A lysine juts from a helix of the target, a DUF6883 domain-containing protein from Cupriavidus, offering both a charged tip and a long hydrocarbon stem. A nanobody was modelled against the surrounding helices, strands and loops. All structures and binding outcomes here were computed, not measured.

Target: MTLGGDKSSSVGFDTSNLESKLSGYLLVAAHPQNQTKANWFSQALGFDRSNWRDLASQLRFDPATAVATKTTQYGQTYEQVIPITGANGKTINTTFVFMKDNSGTVRFVTGIPTKK

Starting nanobody: QVQLQESGGGLVQAGGSLRLSCAASGHTSSIHIIGWFRQAPGKEREFVGAINWSGGSTSYADSVKDRFTISRDNAKNTVYLEMNNLKPEDTAVYYCAALVTKGYDPRDRQVYDYWGQGTQVTVSS

Predicted complex (target, then binder):
């Protein structure tokens, strides 16, 4: 049970995929699409696959502030800005992508490094 | 911890055919979907098609529907992309990718967990 901020029984953020997404993808620099993201999370916030749980515990989906981005036959994607406190003690407003499927279940997709 | 390796790319004349392979190794029992994507120079990586690992059902981008076929040998950890009636606009680096979680949109490249290194396909006119 890993629900963050449970106030209702109707809609919830399903966290069952977080180990796979964080320790198997987002925080792993071995991949063509992921190298820049993994390096940013390591350099900016001090996250890598060894401490993925520290990032996971801060992820949340708040429908009141999330921004809908893309609608498809599979559901709706959202961007959520979250102030993440890194293993290095820094706090950075970081954008994360979530997917709400047609049954209403919300799952983590990826993170977007802060740029500019 | 799934590893993917594409092979079978090369130079082919327009109207020709080519078959790509995606060999999966490691923790392959975790795979839900194998997707194929391609990236032409100066363009974003785009969805080509996908196959459910256990059930074998497939889906395709409209631009390749009826020309490309994705299959899996049930006894092997290998997925194939058969490309027929190839056109110069099919020229790209082709990537296979593994999605380990159900409920995601298989057309969205950002949901895939593991990616191969890519194989170049060049279609000459």
């Amino acid at each position: 049970m890993t629900l963050g901020g449970d106030k209702s029984s109707s809609v919830g953020f399903d966290t069952s995929n977080l180990e796979s997404k964080l320790s198997g993808y987002l925080l792993v620099a071995a991949h063509p699409q992921n190298q820049t993201k993994a390096n940013w999370f390591s350099q900016a916030l001090g996250f890598d696959r060894s401490n993925w749980r520290d990032l996971a515990s801060q992820l949340r989906f708040d429908p009141a502030t999330a921004v809908a981005t893309k609608t498809t036959q599979y559901g709706q994607t959202y961007e959520q800005v979250i102030p993440i406190t890194g293993a290095n003690g820094k706090t950075i407003n970081t954008t994360f992508v979530f997917m709400k499927d047609n049954s209403g279940t919300v799952r983590f997709v990826t993170g977007i490094p802060t740029k500019k | 911890q799934v590893q993917l390796q594409e092979s079978g790319g090369g130079l082919v004349q327009a109207g020709g055919s080519l078959r790509l392979s995606c060999a999966a190794s490691g923790h392959t029992s975790s795979i839900h979907i194998i997707g194929w994507f391609r990236q032409a120079p100066g363009k974003e990586r785009e969805f080509v098609g996908a196959i459910n690992w256990s059930g074998g059902s497939t889906s395709y981008a409209d631009s390749v529907k009826d020309r490309f076929t994705i299959s899996r040998d049930n006894a092997k950890n290998t997925v194939y992309l058969e490309m027929n009636n190839l056109k110069p606009e099919d020229t790209a680096v082709y990537y296979c990718a593994a999605l380990v979680t159900k409920g995601y949109d298989p057309r969205d490249r950002q949901v895939y967990d593991y990616w191969g290194q890519g194989t170049q396909v060049t279609v000459s006119s």

Numbering runs sequentially along each chain, and every replacement was in the binder. Initially, binder D113 formed a salt bridge with that lysine, target K21, while binder Y104 lay against target K21, M99 and R107 to V109. Each mutant was built on and compared with the working design, the best so far.

## Mutant 1

In V100L+D105L+D108K+R109L, all in CDR3, D105 had rested on target Y74 and R109 on target Q33, while V100 and D108 had no steady partner. As a result, predicted affinity was lost. No reliable pose emerged, leaving the cause unclear.

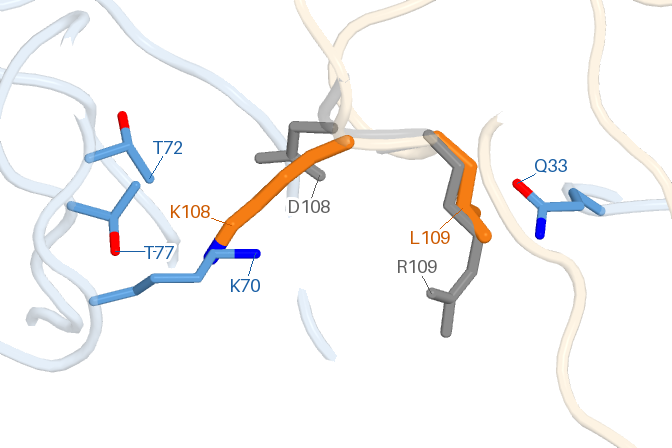
D108K+R109L on the earlier pose near target Q33, K70 and T72, with old side chains gray, new ones orange and target residues blue. Only one of the repeated predictions is pictured each time, with dashes for its possible hydrogen bonds; only those that persist from model to model count as bonds in the text.

## Mutant 2

Q110R lengthened a CDR3 residue that lay against target T110. The working design was outperformed in the model, and Q110R was kept. The arginine brushed target Y25, V97, V109 and T110, so its reach across these strands may have helped.

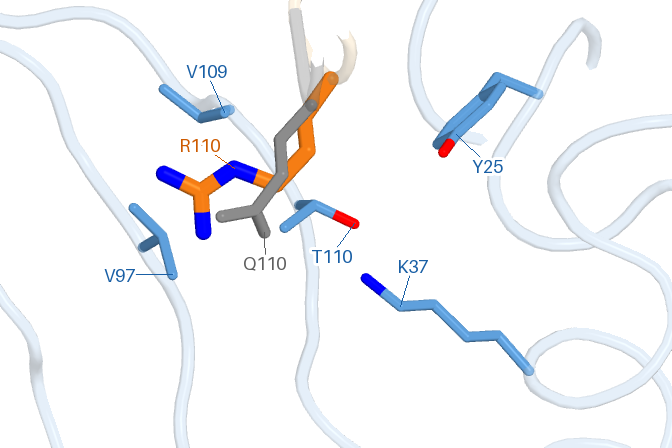
Q110R beside target Y25, V97, V109 and T110.

## Mutant 3

T101W+G103W+D105F+P106V added bulk to CDR3. T101 had grazed target N17 and R107, and G103 target Y74, M99, D101 and R107. D105 and P106 leaned on target Y74, with D105 now also hydrogen-bonded to target T72. Predicted affinity fell sharply. The model settled on no pose, possibly because the new rings crowded the loop.

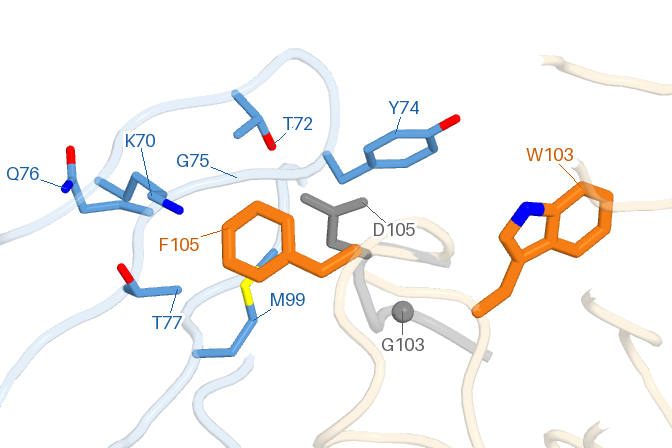
D105F+G103W on the earlier pose near target T72, Y74 and M99.

## Mutant 4

T101H+G103I+P106T+R110K altered the light contacts of T101, G103 and R110, and the proline on target Y74. Modelled binding was badly hurt. Placement was uncertain, and although lysine preserved the charge at 110, its own effect could not be separated.

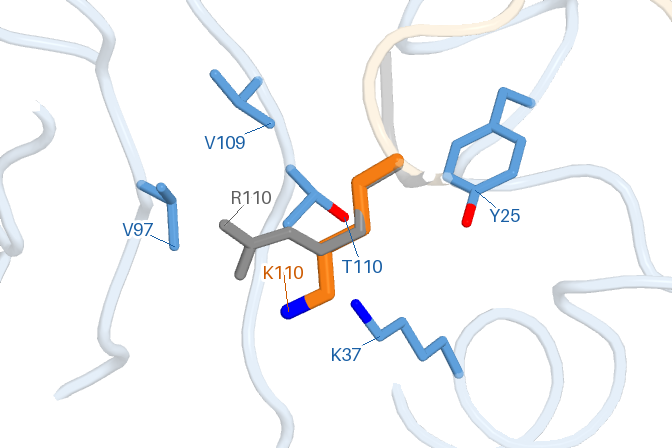
R110K on the earlier pose near target Y25, V97 and T110.

## Mutant 5

G103R alone gave a long side chain to the glycine skimming target Y74, M99, D101 and R107. Much predicted affinity was lost, along with any dependable pose. The position probably lacked room, or needed a backbone shape that glycine adopts easily.

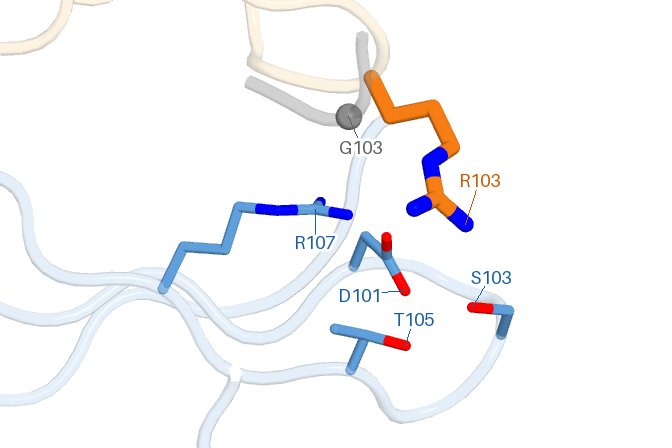
G103R near target D101, S103, T105 and R107.

## Mutant 6

G103Y+D108G+R110V+D113Y changed that glycine, an aspartate grazing target V109, the arginine over the strands and the salt bridge to target K21. The working design remained by far the better predicted binder. No convincing pose formed, and replacing the glycine may have been enough to cause this.

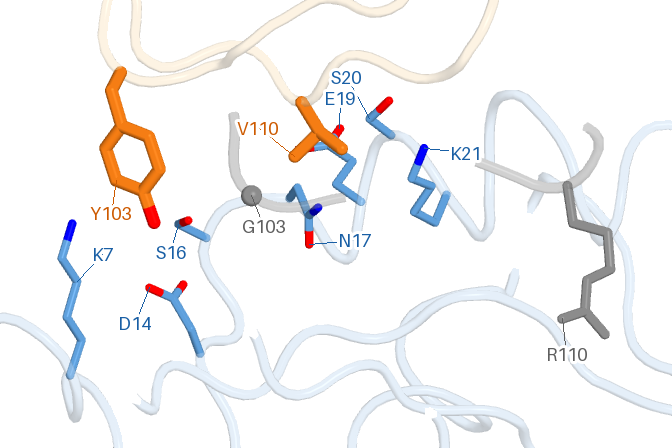
G103Y+R110V on the earlier pose near target N17, S20 and K21.

## Mutant 7

D105V+P106F+V111Y+D113E replaced the pair on target Y74 and the pair holding target K21, V111 through its backbone and D113 through its charge. V111 also touched target V109. Computed affinity dropped steeply. The binder had no clear placement, perhaps because both patches were disturbed together.

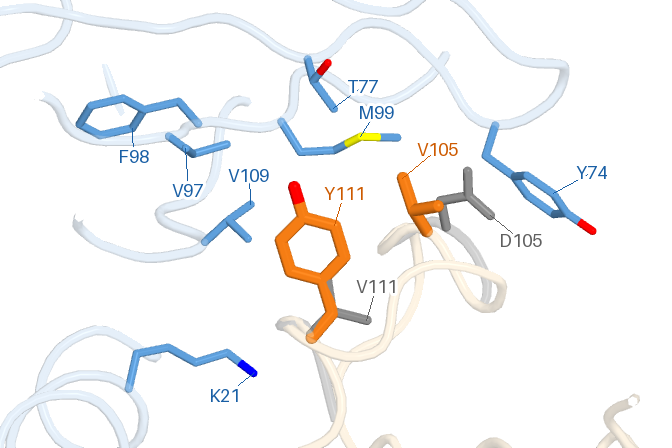
D105V+V111Y on the earlier pose near target K21, Y74 and V109.

## Mutant 8

G103A+Y104F+D113N made small changes to the glycine, the salt bridge and the tyrosine, which hydrogen-bonded to target N17 and the backbone of target F108. The combination greatly hurt predicted binding. No trustworthy pose remained, plausibly because of the added methyl at 103 or the missing hydroxyl at 104.

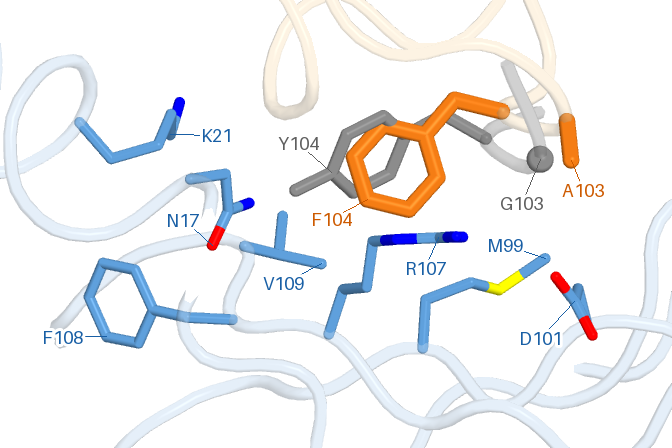
Y104F+G103A beside target N17, K21, M99 and F108.

## Mutant 9

R107N+R109I+D113N removed charges from CDR3. R107 had no steady partner, R109 grazed target Q33, and D113 paired with target K21. Predicted affinity was neither gained nor lost to any clear degree, so the working design stayed. I109 still grazed target Q33, and N113 brushed target S20, K21 and Y25. The salt bridge appeared dispensable.

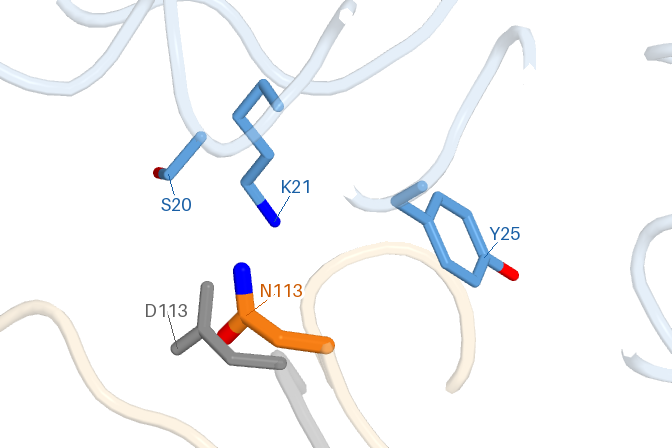
D113N beside target S20, K21 and Y25.

## Mutant 10

L99I+V100G+R107N+D113N combined the same salt-bridge change with replacements at CDR3 positions lacking steady contacts. It outperformed the working design in the prediction and took its place. N113 hydrogen-bonded to target K21 and lay against it, binder R110 settled on target V97, and framework W115 on target Y25. Positions 99, 100 and 107 still had no steady partners, but the differences from mutant 9 suggested that L99I+V100G might have reseated the loop.

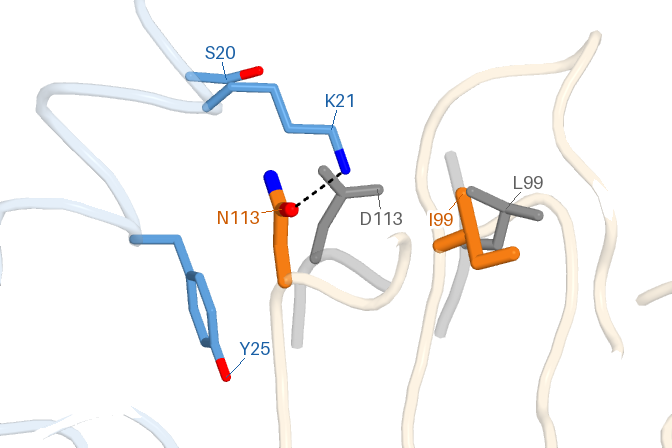
D113N+L99I near target S20, K21 and Y25.

## Mutant 11

In T101S+K102P+Y104F+N113D, T101 and K102 had grazed target R107, Y104 had bonded to target N17 and F108, and N113 to target K21. Predicted affinity fell. The binder shifted, with F104 against target V109 and T110 and its backbone bonded to target Y25, while D113 paired with target K70. Losing the tyrosine's hydroxyl or stiffening the loop with proline could have prompted the move.

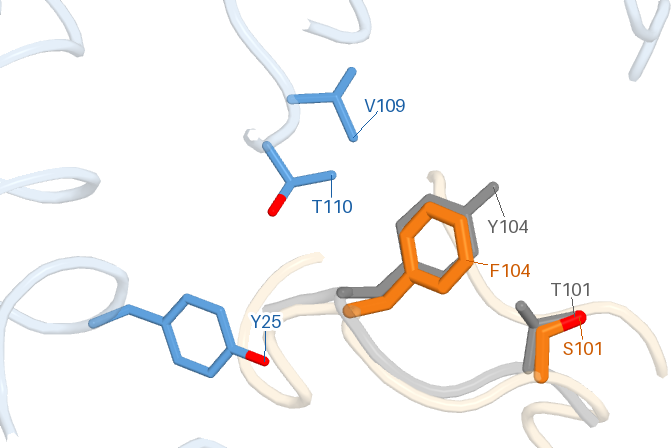
Y104F+T101S beside target Y25, V109 and T110, with the old binder laid onto the new pose.

## Mutant 12

K102T+Y104T+V111H changed the lysine near target R107, the tyrosine on the strands and the valine against target K21 and V109. It hurt modelled binding. In a different pose, T102 bonded to target K21 through its backbone, H111 met target V97, and T104 only skimmed target V109. Threonine was probably too small to stand in for the ring.

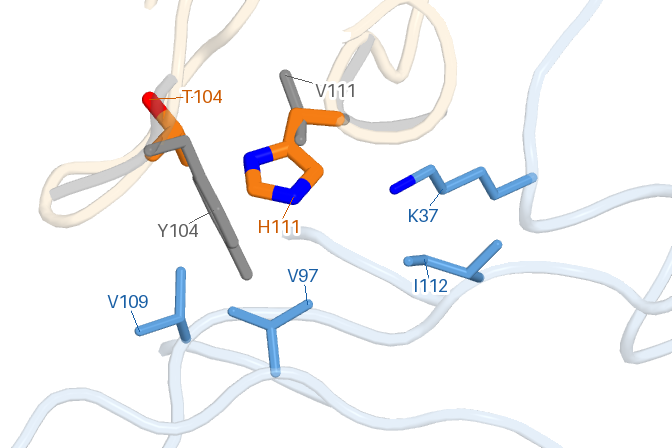
Y104T+V111H near target V97 and V109, with the old binder laid onto the new pose.

## Mutant 13

T101L+K102N+P106G+V111L replaced the residues grazing target R107, the proline on target Y74 and the valine beside target K21. A large share of predicted affinity was lost. The binder moved, putting L101 on target K21 and Y25, while G106 touched nothing steadily and L111 lacked the backbone bond. Glycine may have left the loop too floppy.

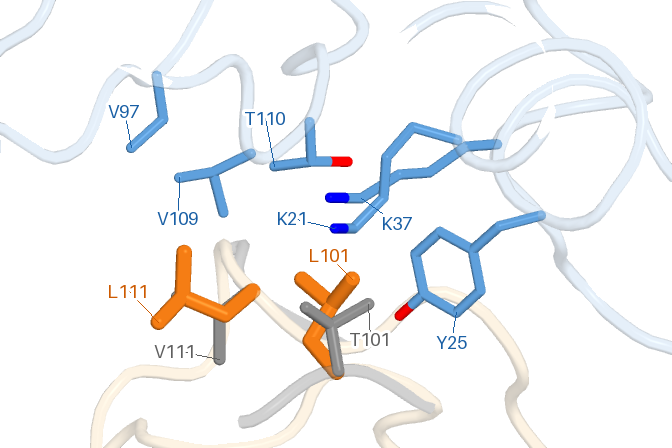
V111L+T101L near target K21, Y25 and V109, with the old binder laid onto the new pose.

## Mutant 14

T101L+Y104L+D105S altered the residues meeting target N17, along with the aspartate on target T72 and Y74. The working design stayed far ahead as a predicted binder. No credible pose appeared, possibly because leucine lacked tyrosine's ring and hydroxyl, and serine lacked aspartate's reach and charge.

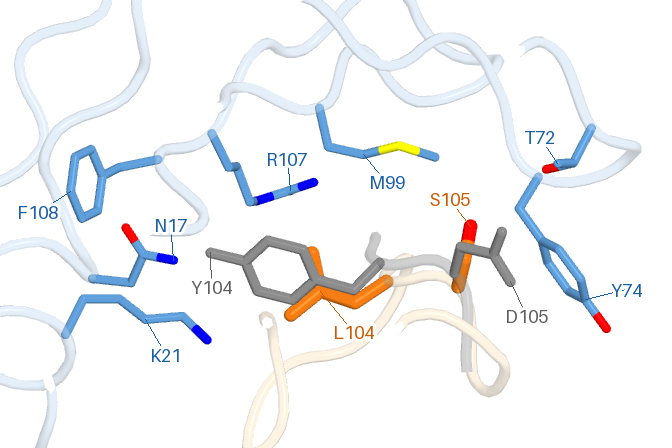
Y104L+D105S on the earlier pose near target N17, T72 and Y74.

## Mutant 15

P106W+R110F+N113D replaced residues resting on target Y74, on target V97 and T110, and on target K21, respectively. Computed affinity plunged, and the pose was unresolved. Earlier working designs had carried D113, making the aromatic rings the likelier cause.

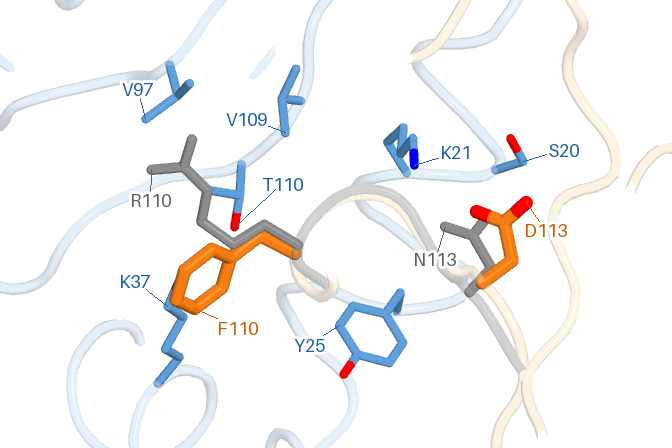
R110F+N113D on the earlier pose near target K21, V97 and T110.

## Mutant 16

D105N alone neutralized the aspartate that bonded to target T72 and lay on target Y74. It severely hurt predicted binding and left no reliable pose. Since the side chains are similar in size, the carboxylate itself probably mattered, perhaps as a stronger hydrogen-bond acceptor.

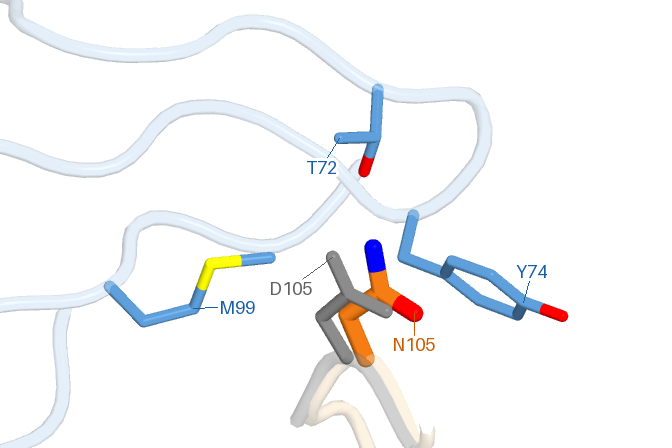
D105N on the earlier pose near target T72, Y74 and M99.

## Mutant 17

In I33T+R109I+V111I, neither I33 in CDR1 nor R109 had a steady partner, while V111 touched target V109 and bonded to target K21. Predicted affinity was gained, and this became the working design. I111 kept the backbone bond, I109 grazed target Q33, and T33 had no steady contact. These contacts did not explain the gain.

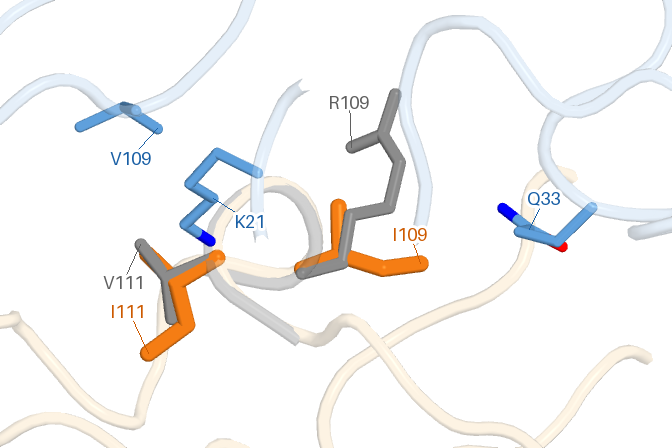
V111I+R109I beside target K21, Q33 and V109.

## Mutant 18

In S59N+I99T+K102H+G103L, S59 in CDR2 had brushed target Y74, I99 target K21, and G103 target M99, D101 and R107. The backbone of K102 bonded to target R107. The working design remained much the stronger predicted binder. The pose changed, with T99 bonding to target Y25, L103 resting on target Y74 and the bond from 102 gone. Again, a side chain at 103 probably did not fit the original arrangement.

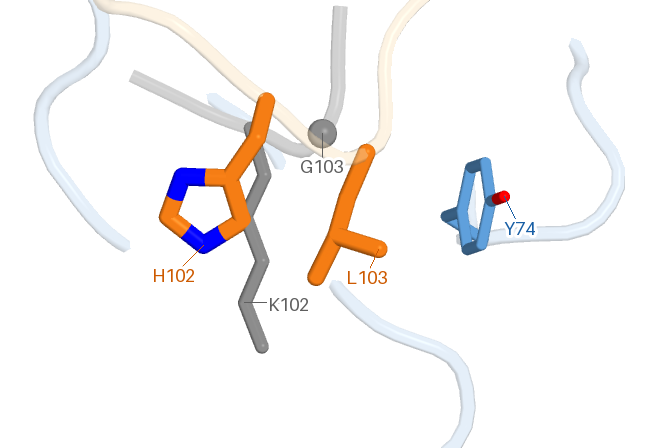
G103L+K102H near target Y74, with the old binder laid onto the new pose.

## What the predictions favor

The best design was mutant 17, carrying I33T+L99I+V100G+R107N+R109I+Q110R+V111I+D113N. It was predicted to bind far better than the start, with a confidently modelled interface.

Final nanobody: QVQLQESGGGLVQAGGSLRLSCAASGHTSSIHTIGWFRQAPGKEREFVGAINWSGGSTSYADSVKDRFTISRDNAKNTVYLEMNNLKPEDTAVYYCAAIGTKGYDPNDIRIYNYWGQGTQVTVSS

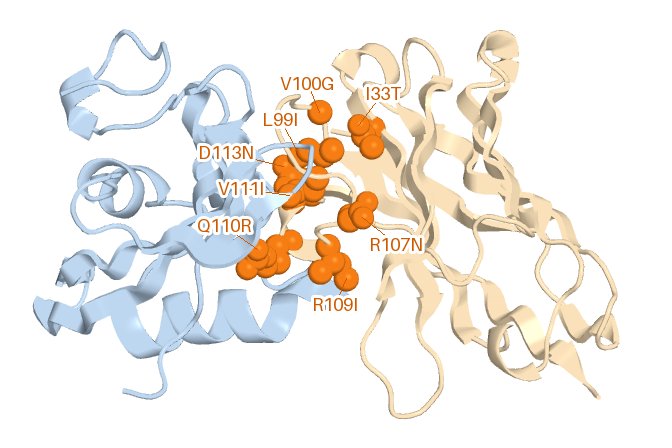
The final complex, with the target pale blue, the binder pale orange and side chains differing from the start as orange spheres.

The predictions favor keeping binder G103, Y104, D105 and P106 together. Position 103 appears to need glycine, and 105 a carboxylate facing target T72 and Y74. Tyrosine at 104 spans target K21, M99 and R107 to V109 while bonding to target N17 and F108, and proline at 106 rests on target Y74, though neither was replaced alone.

Nearby, they favor a long arginine at binder 110 over target V97 and T110, a β-branched residue at 111 whose backbone meets target K21, and asparagine at 113, where a neutral hydrogen bond sufficed. Framework R45 and W115 complete the interface at target Q33 and Y25. The changes to avoid are a side chain at 103, loss of the charge at 105 and, less certainly, new bulky rings in CDR3 or loss of Y104 or P106.